# An antibody Fv against a DUF739 family protein

The target is a DUF739 family protein from Catenibacterium sp., possibly a single domain of it: MNEEISFDYSSLRGKIIEQFGTIKNFSEKWGHSYNTVSRKLNNKVSFSLQDIKETSKLLNIEPDEVPKYFFNLKVYKNKL

The starting Fv has heavy (H:) and light (L:) chains, each numbered sequentially, while target residues take no prefix: VH: QVQLVQSGAEVKKPGESVKVSCKASGYNVTDRSIHWVRQAPGQGLEWMGWINFYNGNTQYNEKFKGRVTITADKSTSTAYMELSSLRSEDTAVYYCARRGGRKYYWGQGTTVTVSS VL: DIQMTQSPSSLSASVGDRVTITCKASQNVDDLLAWYQQKPGKAPKLLISSANRLQSGVPSRFSGSGSGTDFTLTISSLQPEDFATYFCQQYFDFPWTFGQGTKVEIK

In silico complex, binder last:
Amino acid sequence: MNEEISFDYSSLRGKIIEQFGTIKNFSEKWGHSYNTVSRKLNNKVSFSLQDIKETSKLLNIEPDEVPKYFFNLKVYKNKL
Amino acid sequence: QVQLVQSGAEVKKPGESVKVSCKASGYNVTDRSIHWVRQAPGQGLEWMGWINFYNGNTQYNEKFKGRVTITADKSTSTAYMELSSLRSEDTAVYYCARRGGRKYYWGQGTTVTVSS
Amino acid sequence: DIQMTQSPSSLSASVGDRVTITCKASQNVDDLLAWYQQKPGKAPKLLISSANRLQSGVPSRFSGSGSGTDFTLTISSLQPEDFATYFCQQYFDFPWTFGQGTKVEIK
């Protein structure tokens, strides 16, 4: 099994900075520690379906935008 | 094509207030956060605060001790920064700016001169 | 507040030189660090975000590196149009803070 599947969160990080100024401020508004949120954004822990629902509401992400922010697979080809 | 257009230069006396406007045009509605940054002559950049247009949230640099108020008007896509109890050291160029992950826009700057 | 200290305050270099500017944060800012270029009379221009992410339209001779507290902006082959002041900026925590700037002059 390939446990190294990861997502490119650069668009999500950008949305967070745009709307909350810092990831720390976003974390406070979401009700999680900065370390917890940073670990999710760095692919150390996954976003749950509940996480996606809650953060989408905070960031005003529409359902058709969810793949762009949460499911953008990293390009793998040139790393082999 | 996104632009941030600021109001014109101001000359003020100590103790007065100044209100600078920043109008966004060509701008996606979902990108409605504006920061205010100033630069005194020959000096570096100083963050004053920000507003999120969508939810109205603000945060201010404590250095200004409640002298700064940042507001927004969604209907006109315009943000405002008001600085009260002006001092001569408030002489600076005031910039509005929007910074997102993939987009970067600064207004042209508004020169505020505070002199007796 | 997180203090950002740049080094050097100014430098002079020739066209074609490799230029390195450093920025130190008073505490960990992860990779939440930006570099700006500012020319006289102009608003700052974002060059790099997330410590090493080159912005669209910025020449590839610019690069950034670092994480945590120590960051570097490199210009691999200095060009005449690179005469400007460069600022680092942390966006880890409010207030956002900027380095004092590094003035790059062409000999």
């Amino acid at each position: 099994m390939n446990e190294e599947i990861s997502f490119d969160y650069s668009s999500l990080r950008g949305k967070i900075i745009e709307q909350f100024g810092t990831i720390k401020n976003f974390s406070e508004k979401w009700g999680h520690s900065y370390n917890t949120v940073s670990r999710k954004l760095n692919n150390k822990v996954s976003f749950s379906l509940q996480d996606i629902k809650e953060t989408s509401k905070l960031l005003n992400i529409e359902p058709d935008e969810v793949p762009k922010y949460f499911f953008n697979l990293k390009v793998y080809k040139n790393k082999l | 094509q996104v632009q941030l257009v600021q109001s014109g230069a101001e000359v003020k006396k100590p103790g007065e207030s100044v209100k600078v406007s920043c109008k966004a045009s060509g701008y996606n509605v979902t990108d409605r956060s504006i920061h205010w940054v100033r630069q005194a002559p020959g000096q570096g950049l100083e963050w004053m605060g920000w507003i999120n247009f969508y939810n109205g949230n603000t945060q201010y640099n404590e250095k200004f001790k409640g002298r700064v108020t940042i507001t927004a008007d969604k209907s006109t896509s315009t943000a405002y920064m008001e600085l009260s109890s002006l001092r001569s050291e408030d002489t600076a160029v005031y910039y509005c700016a929007r910074r997102g992950g993939r987009k970067y826009y600064w207004g042209q700057g508004t020169t505020v001169t505070v002199s007796s | 507040d997180i203090q950002m200290t740049q080094s050097p305050s100014s430098l002079s270099a020739s066209v074609g030189d490799r230029v390195t500017i450093t920025c130190k944060a008073s505490q960990n800012v992860d990779d939440l660090l930006a570099w700006y270029q500012q020319k006289p009379g102009k608003a700052p221009k974002l060059l790099i975000s997330s410590a090493n992410r080159l912005q669209s339209g910025v020449p590839s001779r610019f690069s950034g590196s670092g994480s945590g507290t120590d960051f570097t902006l490199t210009i691999s082959s200095l060009q005449p149009e690179d005469f400007a002041t460069y600022f680092c900026q942390q966006y880890f925590d409010f207030p956002w803070t900027f380095g004092q700037g590094t003035k790059v002059e062409i000999k």

All structures and outcomes here are computed predictions, and none is a laboratory measurement.

## 1. H:R99K, H:G100R, L:D31M and L:F92Y

With these four replacements, the modelled interaction gets much weaker. L:D31 forms a salt bridge with R13 that uncharged methionine cannot make, and the bridge from H:R98 to E18 also disappears. H:K99 lies against G14 and E18, H:R100 finds no steady partner, and L:Y92 keeps the contact with Y34. The lost charge pairs may explain the decline.

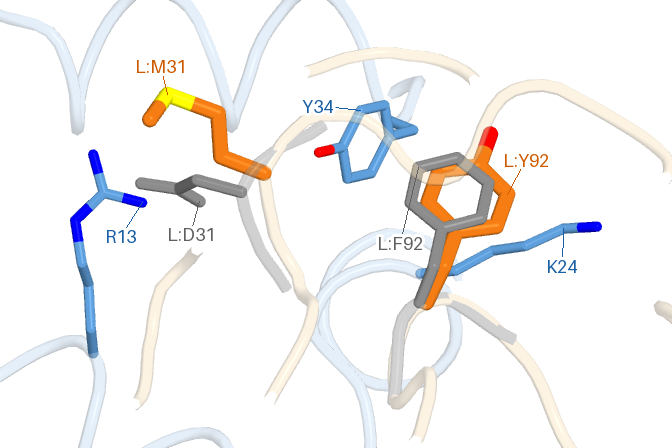
L:F92Y and L:D31M near R13, K24 and Y34, with old side chains gray, new ones orange and target residues blue. Only one of the repeated predictions is pictured each time, with dashes for its possible hydrogen bonds; only those that persist from model to model count as bonds in the text.

## 2. H:T30E, H:W50Y, H:R99H and L:D93K

This mutant's modelled interaction is far weaker, and its placement on the target is uncertain, so new contacts cannot be read. In the starting design, H:W50 rests against Q19 and F20, and L:D93 pairs with K24. Shrinking the ring and setting lysine against lysine are both plausible costs.

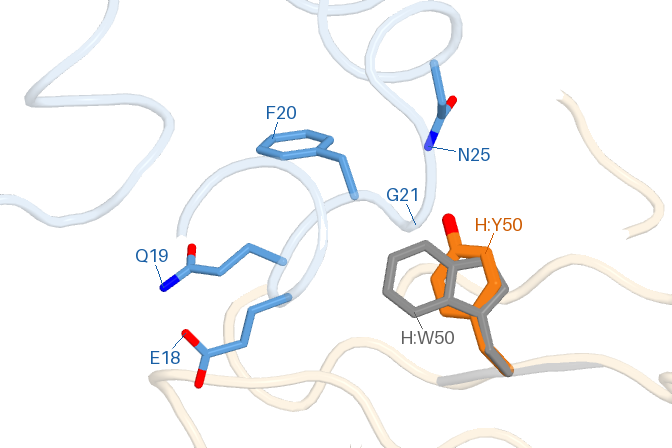
H:W50Y, with the mutant overlaid on the earlier pose, near E18, Q19, F20, G21 and N25.

## 3. H:D31I and H:G100E

The modelled interaction is essentially unchanged, and the starting design stays. Isoleucine removes a negative charge near E18, but H:E100 brings another within grazing distance. E18 gains a hydrogen bond from the H:G101 backbone and loses its bridge to H:R98, so gains and losses may cancel.

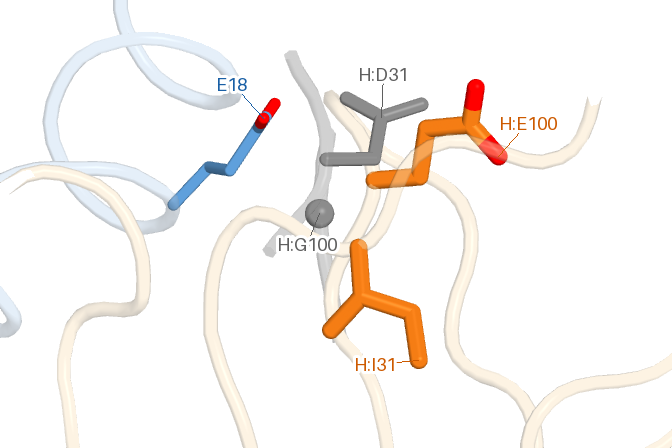
H:D31I and H:G100E near E18, with the old binder overlaid on the new pose.

## 4. H:D31G and H:Y54R

Together these replacements make the modelled interaction stronger, and the mutant becomes the best design so far. Glycine removes the acid near E18, this time without another being added. In CDR-H2, arginine keeps the tyrosine's contact with N60 but loses the hydrogen bond and brings positive charge near K15. Relief of repulsion at E18 is a reasonable explanation, though neither replacement is tested alone.

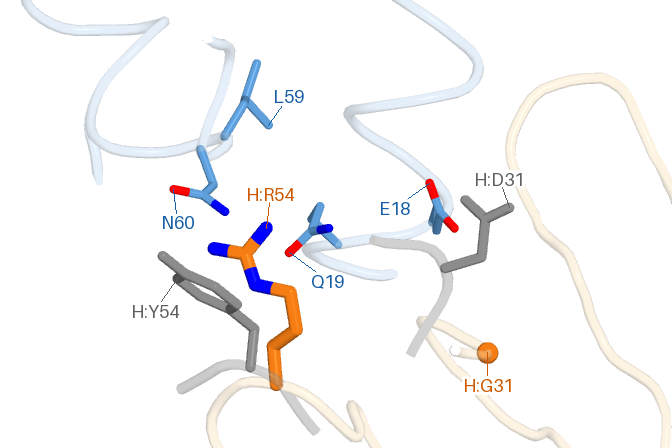
H:Y54R and H:D31G near E18, Q19, L59 and N60.

## 5. H:Q59L and L:D93I

The modelled interaction weakens sharply. H:Q59 hydrogen-bonds to N25, whereas leucine makes no lasting contact. L:I93 still lies against K24 but cannot pair with its charge as aspartate does. Hydrophobic side chains appear to suit this polar patch poorly.

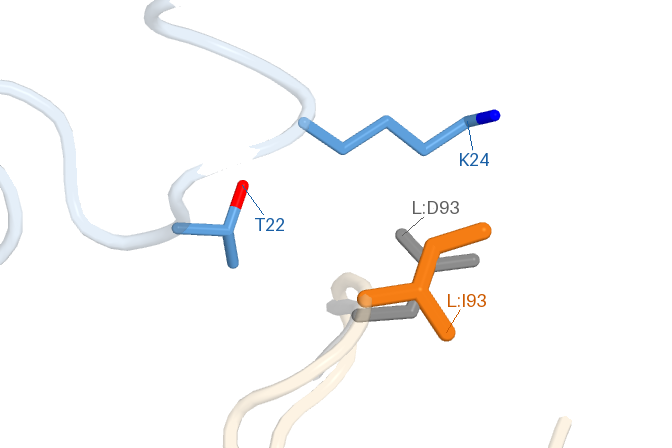
L:D93I beside T22 and K24.

## 6. H:N28T, H:G101Y, H:K103D and L:L32Y

A stronger modelled interaction makes this mutant the best design so far. In CDR-L1, leucine touches I23, while the larger L:Y32 spans I17, I23 and Y34 and hydrogen-bonds to R13. In CDR-H3, H:Y101 covers S10, S11 and G14 and bonds to S11, where glycine only skims the surface. L:F92 also gains a backbone hydrogen bond with K24.

Heavy positions 28 and 103 have no steady target contact, so the tyrosines are the likelier contributors: each offers a broad ring and a polar tip. The gain comes despite losing the H:Q59 bond to N25 and the L:D31 bridge to R13, so neither seems indispensable.

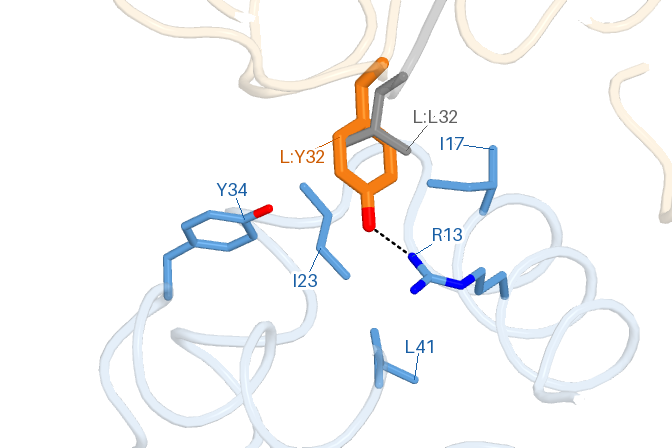
L:L32Y among R13, I17, I23, Y34 and L41.

## 7. H:R102H and L:Y91I

Here the modelled interaction becomes much weaker. Position H:102 only brushes S10 with either side chain, and L:I91 still meets I17. Elsewhere, H:R32 loses a salt bridge with E18 and L:F92 leaves I23. Isoleucine may support the neighbouring loops less well than a flat ring does.

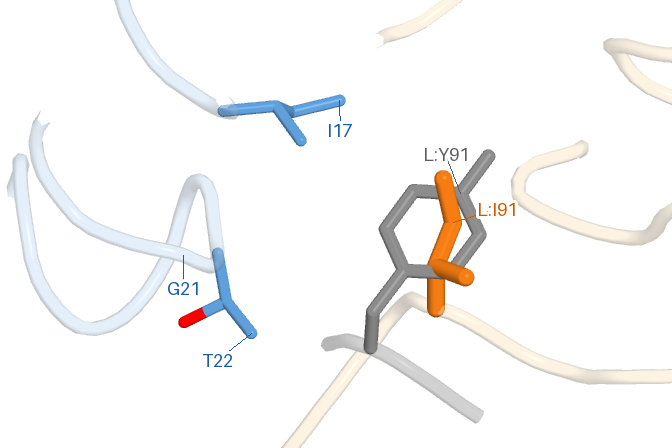
L:Y91I near I17, G21 and T22.

## 8. H:R102H and L:W96I

The modelled interaction strengthens, and both replacements enter the best design so far. H:H102 has no steady target contact. In CDR-L3, isoleucine gives up the tryptophan's hydrogen bond to the G21 backbone and settles against T22, so a smaller side chain may fit this target loop better. Because H:R102H appears in this mutant and the previous one, the earlier decline probably stems from L:Y91I.

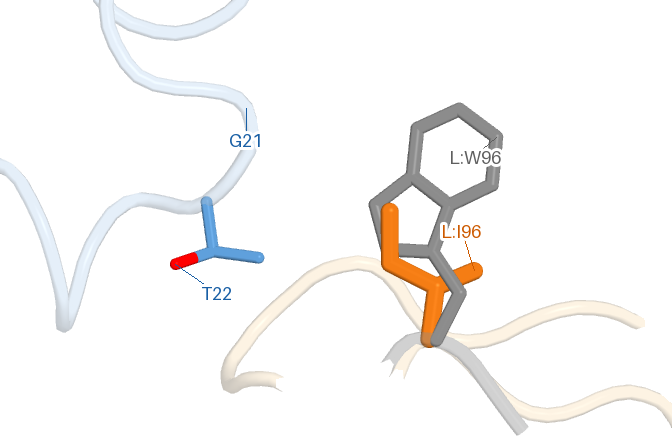
L:W96I beside G21 and T22.

## 9. H:R32Y, H:R54Y, H:Y104A and L:Y32E

These replacements leave the modelled interaction far weaker. H:Y32 touches E18 without the arginine's salt bridge. H:Y54 keeps N60 but lacks the hydrogen bonds that H:R54 now makes to Q19 and the L58 backbone. L:E32 retains only I23, a poor partner for a charge, while position H:104 stays off the target. Any of these losses could contribute.

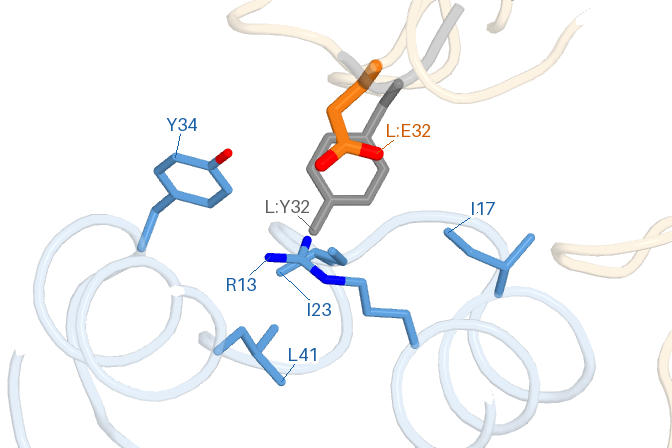
L:Y32E among R13, I17, I23, Y34 and L41.

## 10. H:S33Y and L:F92N

The pair weakens the modelled interaction considerably. L:N92 preserves the phenylalanine's contacts and adds a hydrogen bond to Y34. H:Y33 leans on Q19 but forfeits the serine's bond to the E18 backbone, and H:N52 and H:R54 lose bonds to Q19 and L58, respectively. The bulky ring may disturb this polar network, although a cost from the smaller L:N92 cannot be excluded.

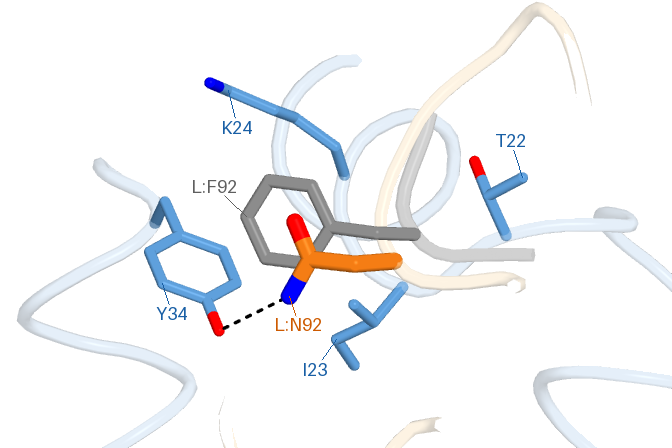
L:F92N near T22, I23, K24 and Y34.

## 11. H:R54V, L:Y91E, L:D93W and L:F94V

A much weaker modelled interaction follows. H:V54 no longer holds Q19, L58 or N60, L:E91 puts a charge against hydrophobic I17, and L:W93 touches K24 without a salt bridge. L:F94 covers G21, T22 and N25, whereas valine only grazes the last two. New polar contacts to N25, R13 and S10 do not make up the difference.

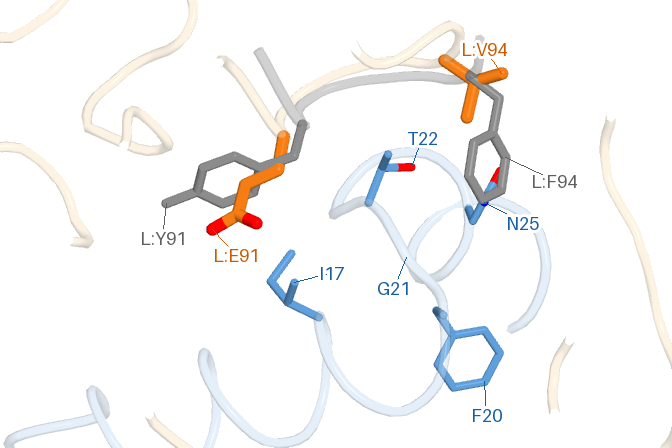
L:Y91E and L:F94V near I17, F20, G21, T22 and N25.

## 12. L:D30L and L:F94N

In this mutant the modelled interaction is greatly weakened. Leucine stays against Y34 but cannot accept a hydrogen bond as L:D30 does. L:N94 just reaches T22, and L:Y32 trades its bond with R13 for one with S38. As with valine, the reduced contact suggests that position L:94 needs a broad side chain.

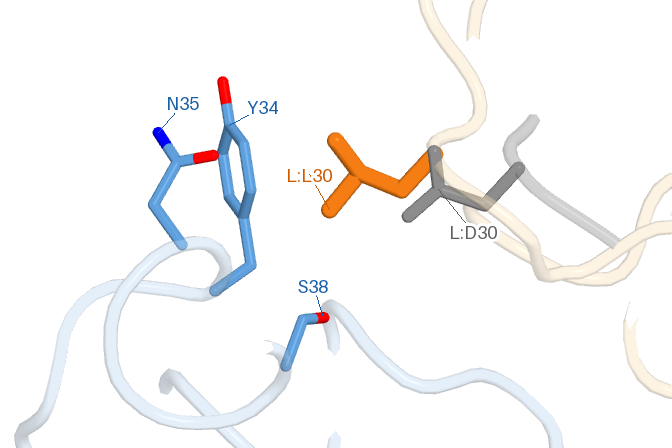
L:D30L near Y34, N35 and S38.

## 13. H:R32K and L:D30K

The two lysines yield a far weaker modelled interaction. H:K32 preserves the salt bridge with E18, while L:K30 touches Y34 without hydrogen-bonding to it. That bond is also missing with leucine, which points toward position L:30, but the modest contact changes do not fully explain so large a decline.

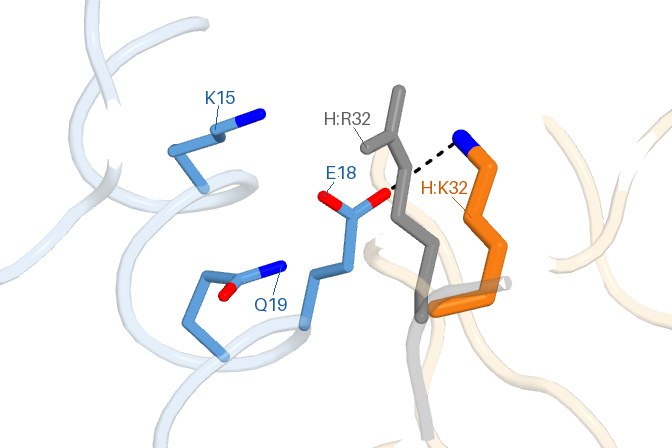
H:R32K near K15, E18 and Q19.

## 14. H:G100F, H:Y101N, L:Y91N and L:F92K

The modelled interaction turns out much weaker. H:Y101 by now lies against S11, G14, K68 and Y69, with a backbone bond to E18, and asparagine keeps only a faint touch on E18. H:F100 finds no steady partner. L:N91 and L:K92 retain their predecessors' contacts, and L:N91 adds a backbone bond to I23. Losing the H:Y101 ring is the most visible cost, along with bonds to Q19 and R13.

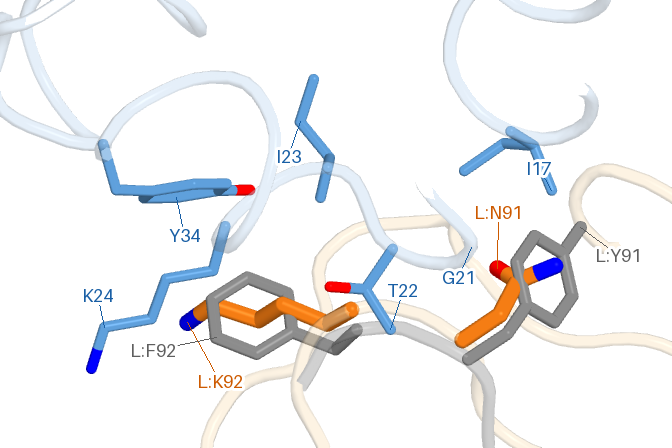
L:F92K and L:Y91N near I17, G21, T22, I23, K24 and Y34.

## 15. H:R32Y, H:R99F, L:Y32N and L:F92E

With this set, the modelled interaction is far weaker. H:Y32 lacks the bridge to E18, and H:F99 remains as peripheral as arginine. L:N32 makes only glancing contact with R13, I23 and Y34. L:E92 bonds to Y34 but loses I23 and the backbone bond with K24. Polar side chains seem unable to cover this hydrophobic patch as the rings do.

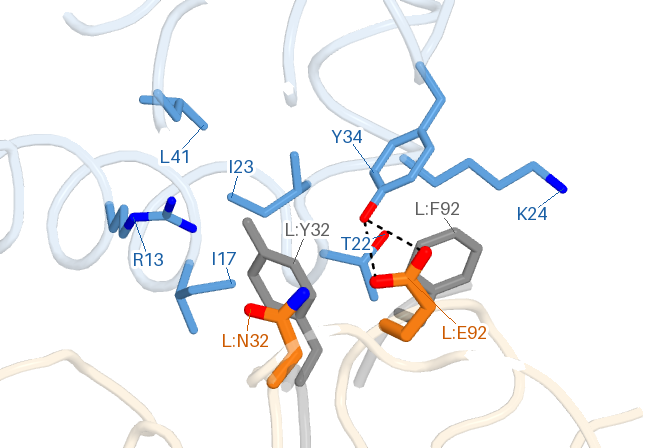
L:F92E and L:Y32N near R13, I17, T22, I23, K24, Y34 and L41.

## The best design and what this target wants

Mutant 8 is the best overall, with a confidently predicted interface and a modelled interaction far stronger than at the start. It carries H:N28T, H:D31G, H:Y54R, H:G101Y, H:R102H, H:K103D, L:L32Y and L:W96I.

Its sequence is: VH: QVQLVQSGAEVKKPGESVKVSCKASGYTVTGRSIHWVRQAPGQGLEWMGWINFRNGNTQYNEKFKGRVTITADKSTSTAYMELSSLRSEDTAVYYCARRGYHDYYWGQGTTVTVSS VL: DIQMTQSPSSLSASVGDRVTITCKASQNVDDYLAWYQQKPGKAPKLLISSANRLQSGVPSRFSGSGSGTDFTLTISSLQPEDFATYFCQQYFDFPITFGQGTKVEIK

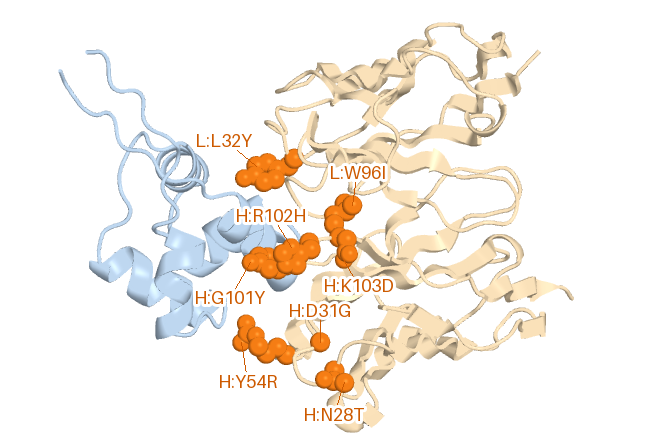
The whole final complex, with the target pale blue, the binder pale orange and side chains that differ from the start as orange spheres.

Since every mutant combines replacements, preferences at single positions are inferences. The predictions favor aromatic side chains at L:Y32, L:Y91 and L:F92 over the patch formed by I17, I23 and Y34, and at H:Y101 over S11 and G14. Along the target's Q19 to N25 stretch, they favor the broad rings of H:W50 and L:F94, with a compact hydrophobic L:I96 against T22.

The polar contacts call for matching partners. H:R32 supplies a positive charge for E18, the small H:S33 bonds to its backbone, and H:N52 and H:R54 bond to Q19. On the light chain, L:D30 accepts a hydrogen bond from Y34 and L:D93 pairs with K24.

The predictions argue against extra acids near E18, bulk at H:33, the loss of either of those light-chain aspartates, and smaller or charged substitutes for the rings that cover the target.